Tuning an antibody Fv against a Pseudoalteromonas DUF2750 protein

The target is a DUF2750 domain-containing protein from Pseudoalteromonas, or possibly one domain of it. Its binding site combines a helix, short stretches of strand and several loops, with many acidic side chains alongside a group of leucines and isoleucines.

Target sequence: MSEHLERINDFVNQLKHSQQAFVLSSESGLLIAQSEFNDERDALLIWSSSEMAQQQCKGEWQHFNVIEINFDDVVDLLPHLREDELLIGLDLSDEQIAIELEADSLLEALSND

Starting antibody Fv: VH: QVQLQESGPGLVKPSETLSLTCTVSGFGINFFLWHWVRQAPGKGLEWLGVINLTRNTNYNTPFTSRLTISVDTSKNQFSLKLSSVTAADTAVYYCARSLTTLIPHWGQGTLVTVSS VL: EIVLTQSPDFQSVTPKEKVTITCRASQSVGNSLHWYQQKPDQSPKLLIKHATTLQSGIPSRFSGSGSGTDFTLTINSLEAEDAATYYCQQVSQFPLTFGQGTKLEIK

Predicted structure:
Amino acid sequence: MSEHLERINDFVNQLKHSQQAFVLSSESGLLIAQSEFNDERDALLIWSSSEMAQQQCKGEWQHFNVIEINFDDVVDLLPHLREDELLIGLDLSDEQIAIELEADSLLEALSND
Amino acid sequence: QVQLQESGPGLVKPSETLSLTCTVSGFGINFFLWHWVRQAPGKGLEWLGVINLTRNTNYNTPFTSRLTISVDTSKNQFSLKLSSVTAADTAVYYCARSLTTLIPHWGQGTLVTVSS
Amino acid sequence: EIVLTQSPDFQSVTPKEKVTITCRASQSVGNSLHWYQQKPDQSPKLLIKHATTLQSGIPSRFSGSGSGTDFTLTINSLEAEDAATYYCQQVSQFPLTFGQGTKLEIK
Repeated sequence: MSEHLERINDFVNQLKHSQQAFVLSSESGLLIAQSEFNDERDALLIWSSSEMAQQQCKGEWQHFNVIEINFDDVVDLLPHLREDELLIGLDLSDEQIAIELEADSLLEALSND
Repeated sequence: QVQLQESGPGLVKPSETLSLTCTVSGFGINFFLWHWVRQAPGKGLEWLGVINLTRNTNYNTPFTSRLTISVDTSKNQFSLKLSSVTAADTAVYYCARSLTTLIPHWGQGTLVTVSS
Repeated sequence: EIVLTQSPDFQSVTPKEKVTITCRASQSVGNSLHWYQQKPDQSPKLLIKHATTLQSGIPSRFSGSGSGTDFTLTINSLEAEDAATYYCQQVSQFPLTFGQGTKLEIK
């Protein structure tokens, strides 16, 4: 309960504060990865810091570039993840798997105070 | 919900430039790959090209010298220009949207006839 | 460029029968292959993504299998509304390419 929700809350608070988030993009589009918890689902990966995102541009992802997007961009993107049947995965690092949640759940959290 | 609508002249003369616009409604245009795909009457689907988030393009090999795909964010539109057309360019033209190269969202298509 | 060759080009089929459509790639595309259905005068509709994953809202009688160079779309009990043209598409590398299509008609 608490670590999963705590990491979601930390991401939400960071995004509300900085007004920016980061995604990885290549000529083939945004980075989508298979869910760690449901092999029938995929997740759009998103980061609260450019440094964290940049650390993932290695190995099979070495050709991706970090793209900054703002708070309004995130809010506009999330409904389309639902339509594309995508989860959103937060703050993947070498030490921790991404926190995965439904796009609508993140949108609700961002729309609240 | 995403809505894509192709528009442009239905008839183009040989040797001229085919010009189509895809109007996007329901959200902004900035995060997606925007594709053009065509289908000649009675034939299969032919991918023409794509423009990505950073406005880089990839075009199918036969079209690299004739095709231009561009974005106008102020109008929430992206466009196709295909120069020096012949009757072989007669087709239904689809615009399409994707986050990756997986294409779940397609316009309705518009027929363009190349004829004198 | 990766060429996709579908088989058969055309098949006349009886309802309730099992239908198998194949797609062969000229080089490996891993699982970066998708299947589309197109009915007359309609836009293509995504059926199967990543070779095997059924798109939401698509009947479970559709399935996909394969990886690398050899892929199969299966309709396990054909319905009348499945009469359409089916396309595979590889997205492993640019240019993105479609197979030539397989048209299914009802006997």

Binder residues are marked HC for heavy chain or LC for light chain, and numbering is sequential along each chain, without an antibody numbering scheme. Every structure and outcome here is computed, so treat them as plausible estimates and not as measurements. Each candidate is built from the running best and compared with it, beginning with the starting Fv.

The first candidate, HC p.Phe27Leu + HC p.Asn52Thr, scores below the start. HC Leu27 still rests against target His80, and HC Thr52 sits more closely against target Glu27 than the asparagine does. Elsewhere, HC His105 gains a hydrogen bond to target Glu83, while LC His50 loses one to target Asp42. These mixed shifts offer no clear cause.

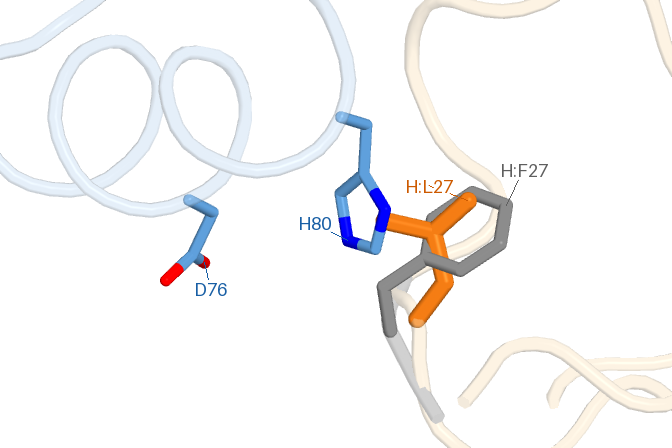
HC p.Phe27Leu near target Asp76 and His80, with the old side chain gray, the new one orange and target residues blue. Dashes in these pictures mark polar contacts in a single prediction; the text goes by what most predictions agree on, which may be fewer bonds.

With HC p.Arg97Ser + HC p.His105Tyr, predicted affinity is far lower. In the running best, HC Arg97 hydrogen-bonds to target His80 and forms a salt bridge with target Asp84, which also hydrogen-bonds to HC His105. The candidate cannot be placed reliably on the target, suggesting that this polar cluster anchors the complex.

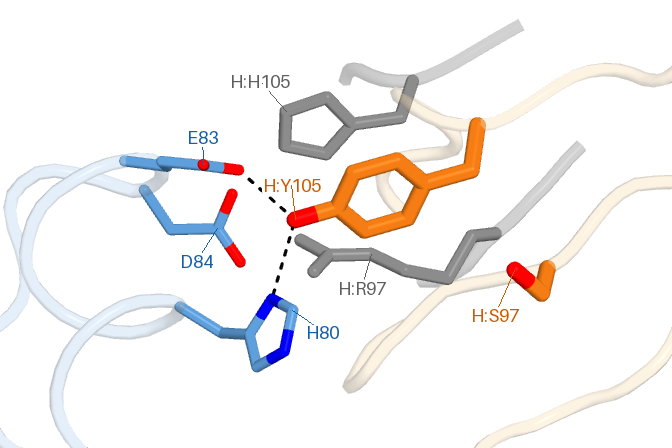
HC p.Arg97Ser + HC p.His105Tyr with target His80, Glu83 and Asp84.

LC p.Ser56Thr + LC p.Phe94Trp is inferior by the score. LC Thr56 keeps the hydrogen bonds to target Glu85 but fits less snugly against it. LC Trp94 preserves contact with target Glu27 and Ser28 and adds a hydrogen bond to the glutamate. HC Leu99 also reaches target Asp84, but these gains may not offset losing the bond from LC His50 to target Asp42.

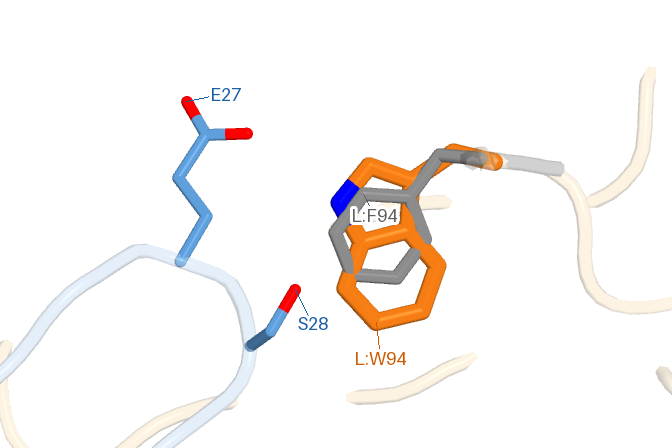
LC p.Phe94Trp beside target Glu27 and Ser28.

LC p.Ser56Thr + LC p.Phe94Ile is expected to reduce affinity. Here LC Thr56 retains all of serine's contacts with target Glu85. LC Ile94 meets target Glu27 but not Ser28, which also loses contact with HC Leu33. A branched side chain may cover this loop less well than phenylalanine's flat ring.

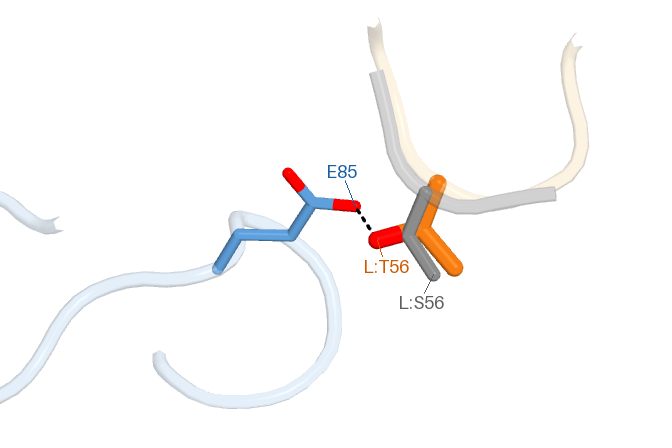
LC p.Ser56Thr beside target Glu85.

HC p.Phe27Tyr + LC p.Lys49Glu scores below the running best. HC Tyr27 stays against target His80 and extends to Pro79. At LC position 49, a salt bridge with target Glu85 gives way to a negative charge near target Asp42, which loses its bond to LC His50. Repulsion between the carboxylates is a likely contributor.

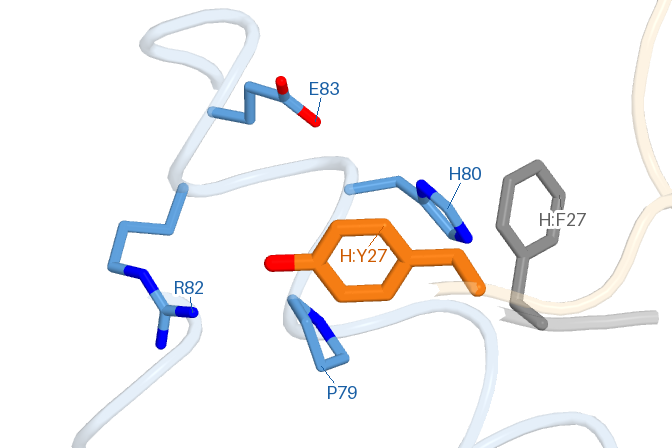
HC p.Phe27Tyr with target Pro79, His80, Arg82 and Glu83.

LC p.Gln55Leu + LC p.Ser92Leu leaves predicted affinity about level and is not kept. LC Gln55 only grazes target Glu85, and neither LC Ser92 nor either new leucine makes lasting contact. LC Lys49 switches its salt bridge from target Glu85 to Asp42, and LC Ser56 loses a hydrogen bond to target Glu85, apparently at little net cost.

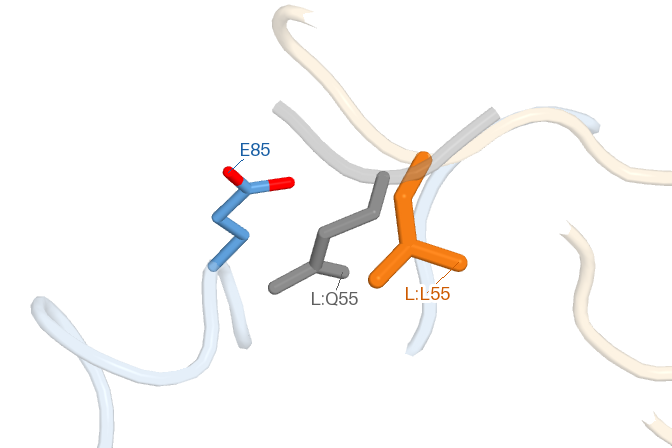
LC p.Gln55Leu near target Glu85.

HC p.Asn58Lys + LC p.Phe94Asn scores far below the running best. Both original residues hold target Glu27, HC Asn58 through a hydrogen bond and LC Phe94 through a ring that also covers target Ser28. Lysine might seem a natural partner for glutamate, but the candidate yields no dependable binding geometry. Disturbing both holds on this loop may be too much.

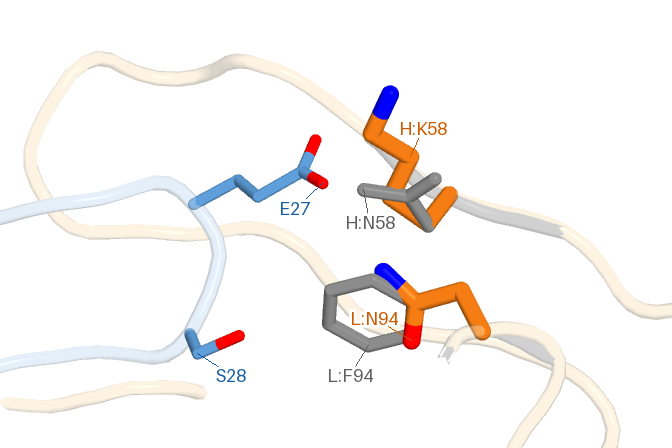
HC p.Asn58Lys + LC p.Phe94Asn, overlaid on the earlier design's pose, with target Glu27 and Ser28.

For HC p.Thr54Asn + HC p.Pro104Glu, predicted affinity is lower. HC position 54 only skims the target near Ile67 with either side chain. HC Pro104 lightly brushes target Asp84, whereas glutamate brings a negative charge close to target Glu83 and Asp84. Repulsion plausibly explains the lost bond from HC His105 to target Asp84, and the bond from LC His50 to target Asp42 goes too.

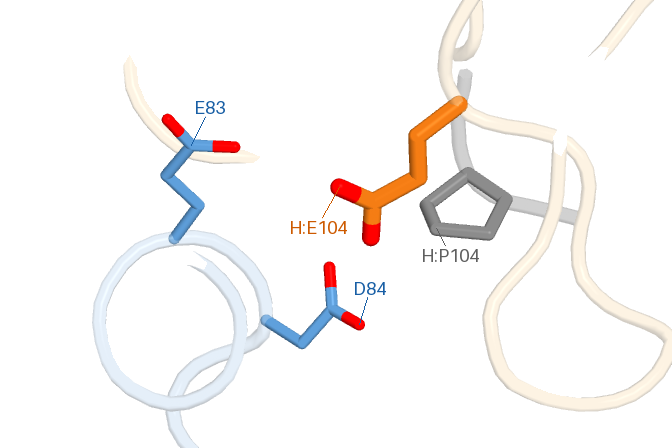
HC p.Pro104Glu beside target Glu83 and Asp84.

HC p.Asn52Thr + HC p.Leu53Arg is far inferior by the score. HC position 52 makes only glancing contact before and after. HC Leu53 nestles against target Ser25 and Leu30, but arginine leaves them for Ile67, and HC Arg97 loses its salt bridge to target Asp84. Even on an acidic target, a positive charge seems a poor substitute for a fitted hydrophobic side chain.

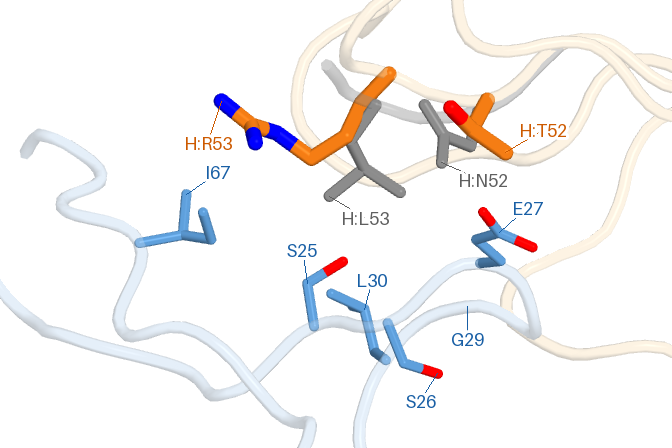
HC p.Asn52Thr + HC p.Leu53Arg with target Ser25, Glu27, Leu30 and Ile67.

HC p.Leu53Ile + LC p.Ser56Asp is expected to reduce affinity. HC Ile53 keeps target Leu30 but lets go of Ser25. LC Asp56 retains the backbone hydrogen bond to target Glu85, yet trades serine's other hydrogen bond for a like-charge encounter. LC His50 again loses its bond to target Asp42. Both shape and charge could contribute.

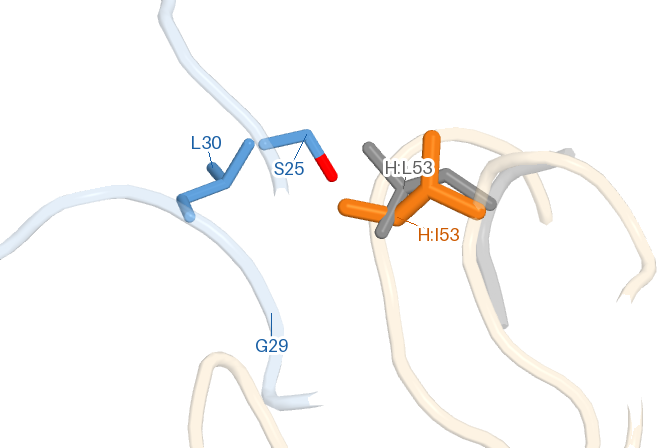
HC p.Leu53Ile with target Ser25, Gly29 and Leu30.

HC p.Phe32Gln + HC p.Thr100Ser scores about the same, so the starting Fv remains the running best. HC Gln32 leans on target His80 as phenylalanine does, while the smaller HC Ser100 loosens contact with target Ile32. HC Leu53 picks up target Gly29, and LC Lys49 loses its bridge to target Glu85. The interface appears to tolerate this exchange.

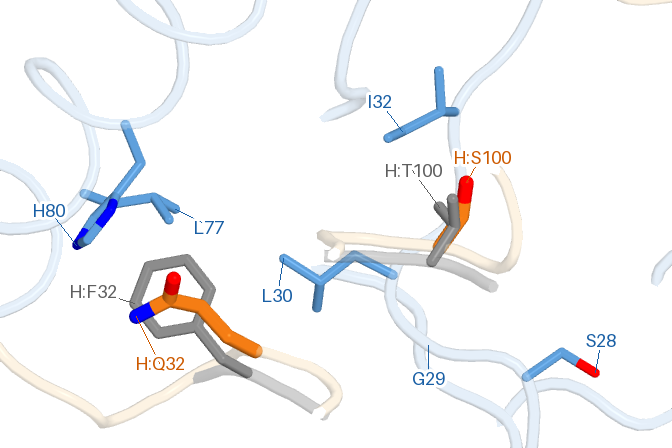
HC p.Phe32Gln + HC p.Thr100Ser with target Ser28, Leu30, Ile32 and His80.

HC p.Leu99Phe + HC p.Thr101Asn scores above the start and becomes the running best. HC Leu99 offers a backbone-to-backbone hydrogen bond with target Leu30. Phenylalanine keeps it and settles among target Leu30, Leu77, His80, Leu81, Asp84 and Leu86, apparently filling a largely hydrophobic pocket. HC Asn101 adds a hydrogen bond to the existing contact with target Ser28. Either change could help, and the gain comes despite losing the bridge from LC Lys49 to target Glu85.

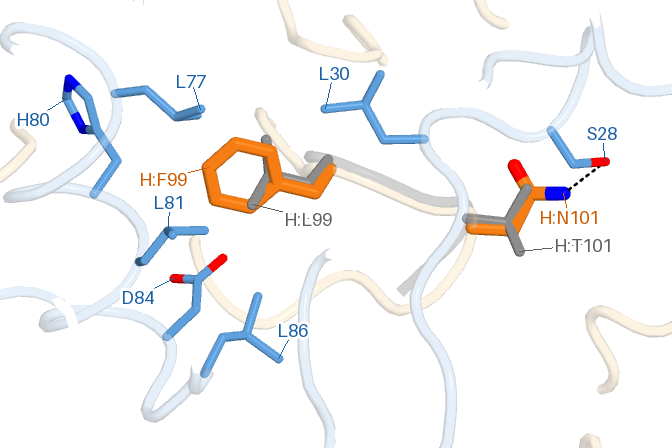
HC p.Leu99Phe + HC p.Thr101Asn with target Ser28, Leu30, Leu77, His80, Leu81, Asp84 and Leu86.

Predicted affinity is lower with HC p.Ile29Leu + HC p.Phe99Leu. HC position 29 has no persistent target contact in either form. Leucine at HC position 99 preserves the backbone bond but gives up the ring's pocket contacts, and HC Leu53 slips off target Leu30. The vacated pocket is the likeliest explanation.

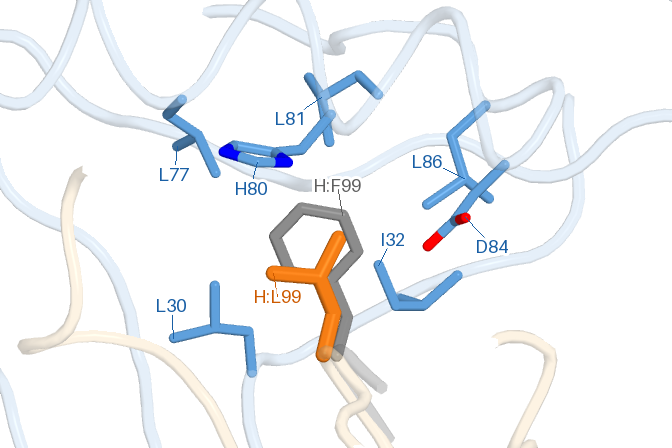
HC p.Phe99Leu among target Leu30, Ile32, Leu77, His80, Leu81 and Leu86.

HC p.Phe99Leu + LC p.Thr53Val is inferior to the running best by the score. LC Val53 loses only a faint touch on target Glu40, while HC Leu99 again forfeits the pocket contacts. Seeing this reversal fare poorly with different companion changes strengthens the case for the aromatic ring.

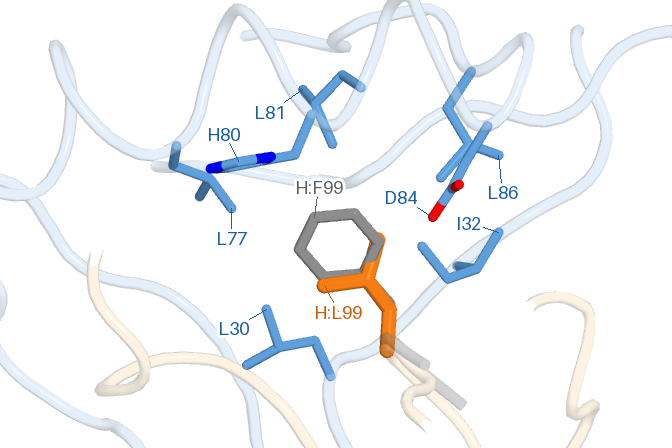
HC p.Phe99Leu with target Leu30, Leu77, His80, Leu81, Asp84 and Leu86.

HC p.Phe31Trp + HC p.Pro104Arg is expected to enhance affinity, and both changes carry forward. HC Trp31 keeps phenylalanine's contacts with target Asp73 and Leu77, reaches Ile69 and hydrogen-bonds to Asp76, presumably through its indole NH. HC Arg104 lies against target Asp84, which proline scarcely reaches. Positive charge probably suits this acidic patch, consistent with the earlier glutamate result, though neither change is tested alone.

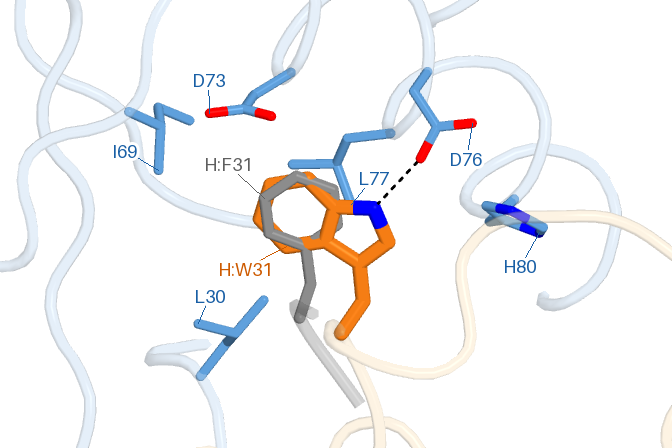
HC p.Phe31Trp with target Ile69, Asp73, Asp76 and Leu77.

HC p.Ser98Gly + LC p.Gln55Leu is superior by the score and becomes the running best. Neither position makes sustained target contact before or after, so the contacts do not explain the result. Glycine might let the loop adjust around HC Arg97 and HC Phe99, but that is conjecture.

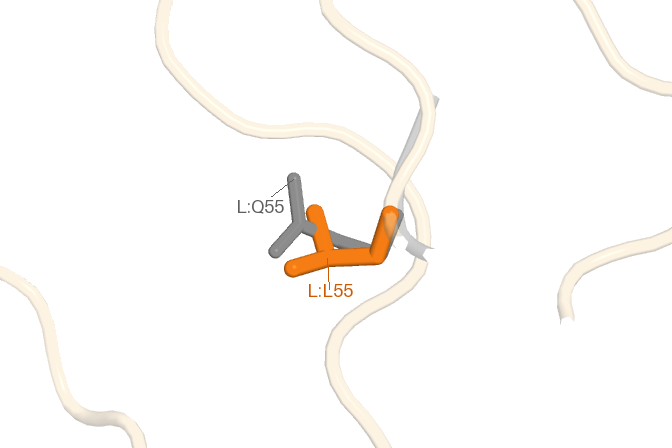
LC p.Gln55Leu, with no target residue close enough to draw.

With HC p.Leu53Arg + HC p.Asn58Asp, predicted affinity is far lower. HC Arg53 abandons target Leu30 and merely brushes Ser25 and Ile67. HC Asp58 puts a negative charge beside target Glu27, where asparagine makes light contact. HC Asn52 also loses its close fit against target Glu27, and LC His50 its bond to target Asp42. Lost hydrophobic contact and added repulsion probably combine.

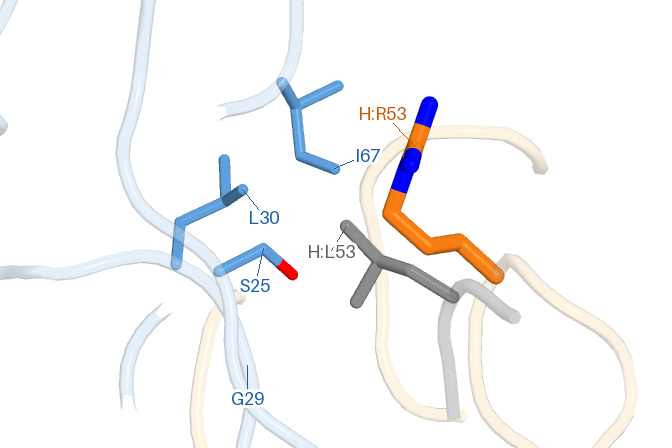
HC p.Leu53Arg with target Ser25, Gly29, Leu30 and Ile67.

The overall best carries HC p.Phe31Trp + HC p.Ser98Gly + HC p.Leu99Phe + HC p.Thr101Asn + HC p.Pro104Arg + LC p.Gln55Leu. It scores far above the start, and its interface is predicted with confidence.

Final sequence: VH: QVQLQESGPGLVKPSETLSLTCTVSGFGINWFLWHWVRQAPGKGLEWLGVINLTRNTNYNTPFTSRLTISVDTSKNQFSLKLSSVTAADTAVYYCARGFTNLIRHWGQGTLVTVSS VL: EIVLTQSPDFQSVTPKEKVTITCRASQSVGNSLHWYQQKPDQSPKLLIKHATTLLSGIPSRFSGSGSGTDFTLTINSLEAEDAATYYCQQVSQFPLTFGQGTKLEIK

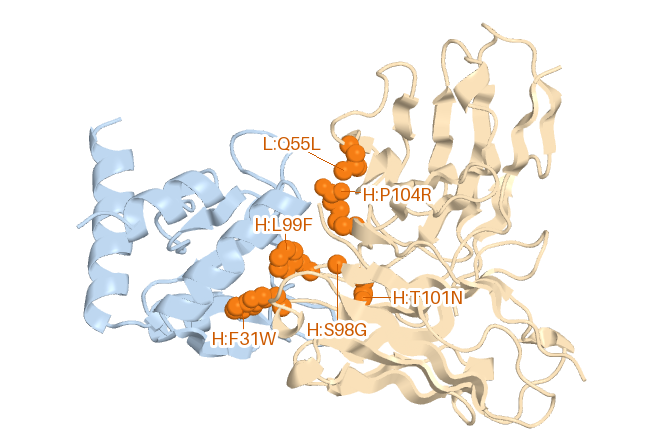
The whole final complex, with the target pale blue, the binder pale orange and side chains that differ from the start as orange spheres.

The predictions favor an interface centered on the third heavy-chain binding loop. HC Phe99 puts an aromatic ring in the leucine-rich pocket while its backbone pairs with target Leu30. Around it, positive charges and hydrogen-bond donors meet the acidic rim: in the final model, HC Arg97 bridges to target Glu83 and Asp84, HC Arg104 bridges to target Glu85, and HC His105 bonds to target Asp84. Along the helix, the favored design uses HC Trp31, a broad ring that can also donate a hydrogen bond.

On the target stretch from Glu27 to Leu30, the predictions favor leucine at HC position 53, phenylalanine at LC position 94 and neutral asparagines at HC positions 52, 58 and 101. They also favor keeping LC Lys49 and LC His50 paired with target Asp42. Because changes come in pairs, these individual preferences remain inferences. The patterns to avoid are acidic side chains facing the target's carboxylates, as at HC positions 58 and 104 or LC positions 49 and 56, arginine in place of HC Leu53, and removal of HC Arg97 together with HC His105.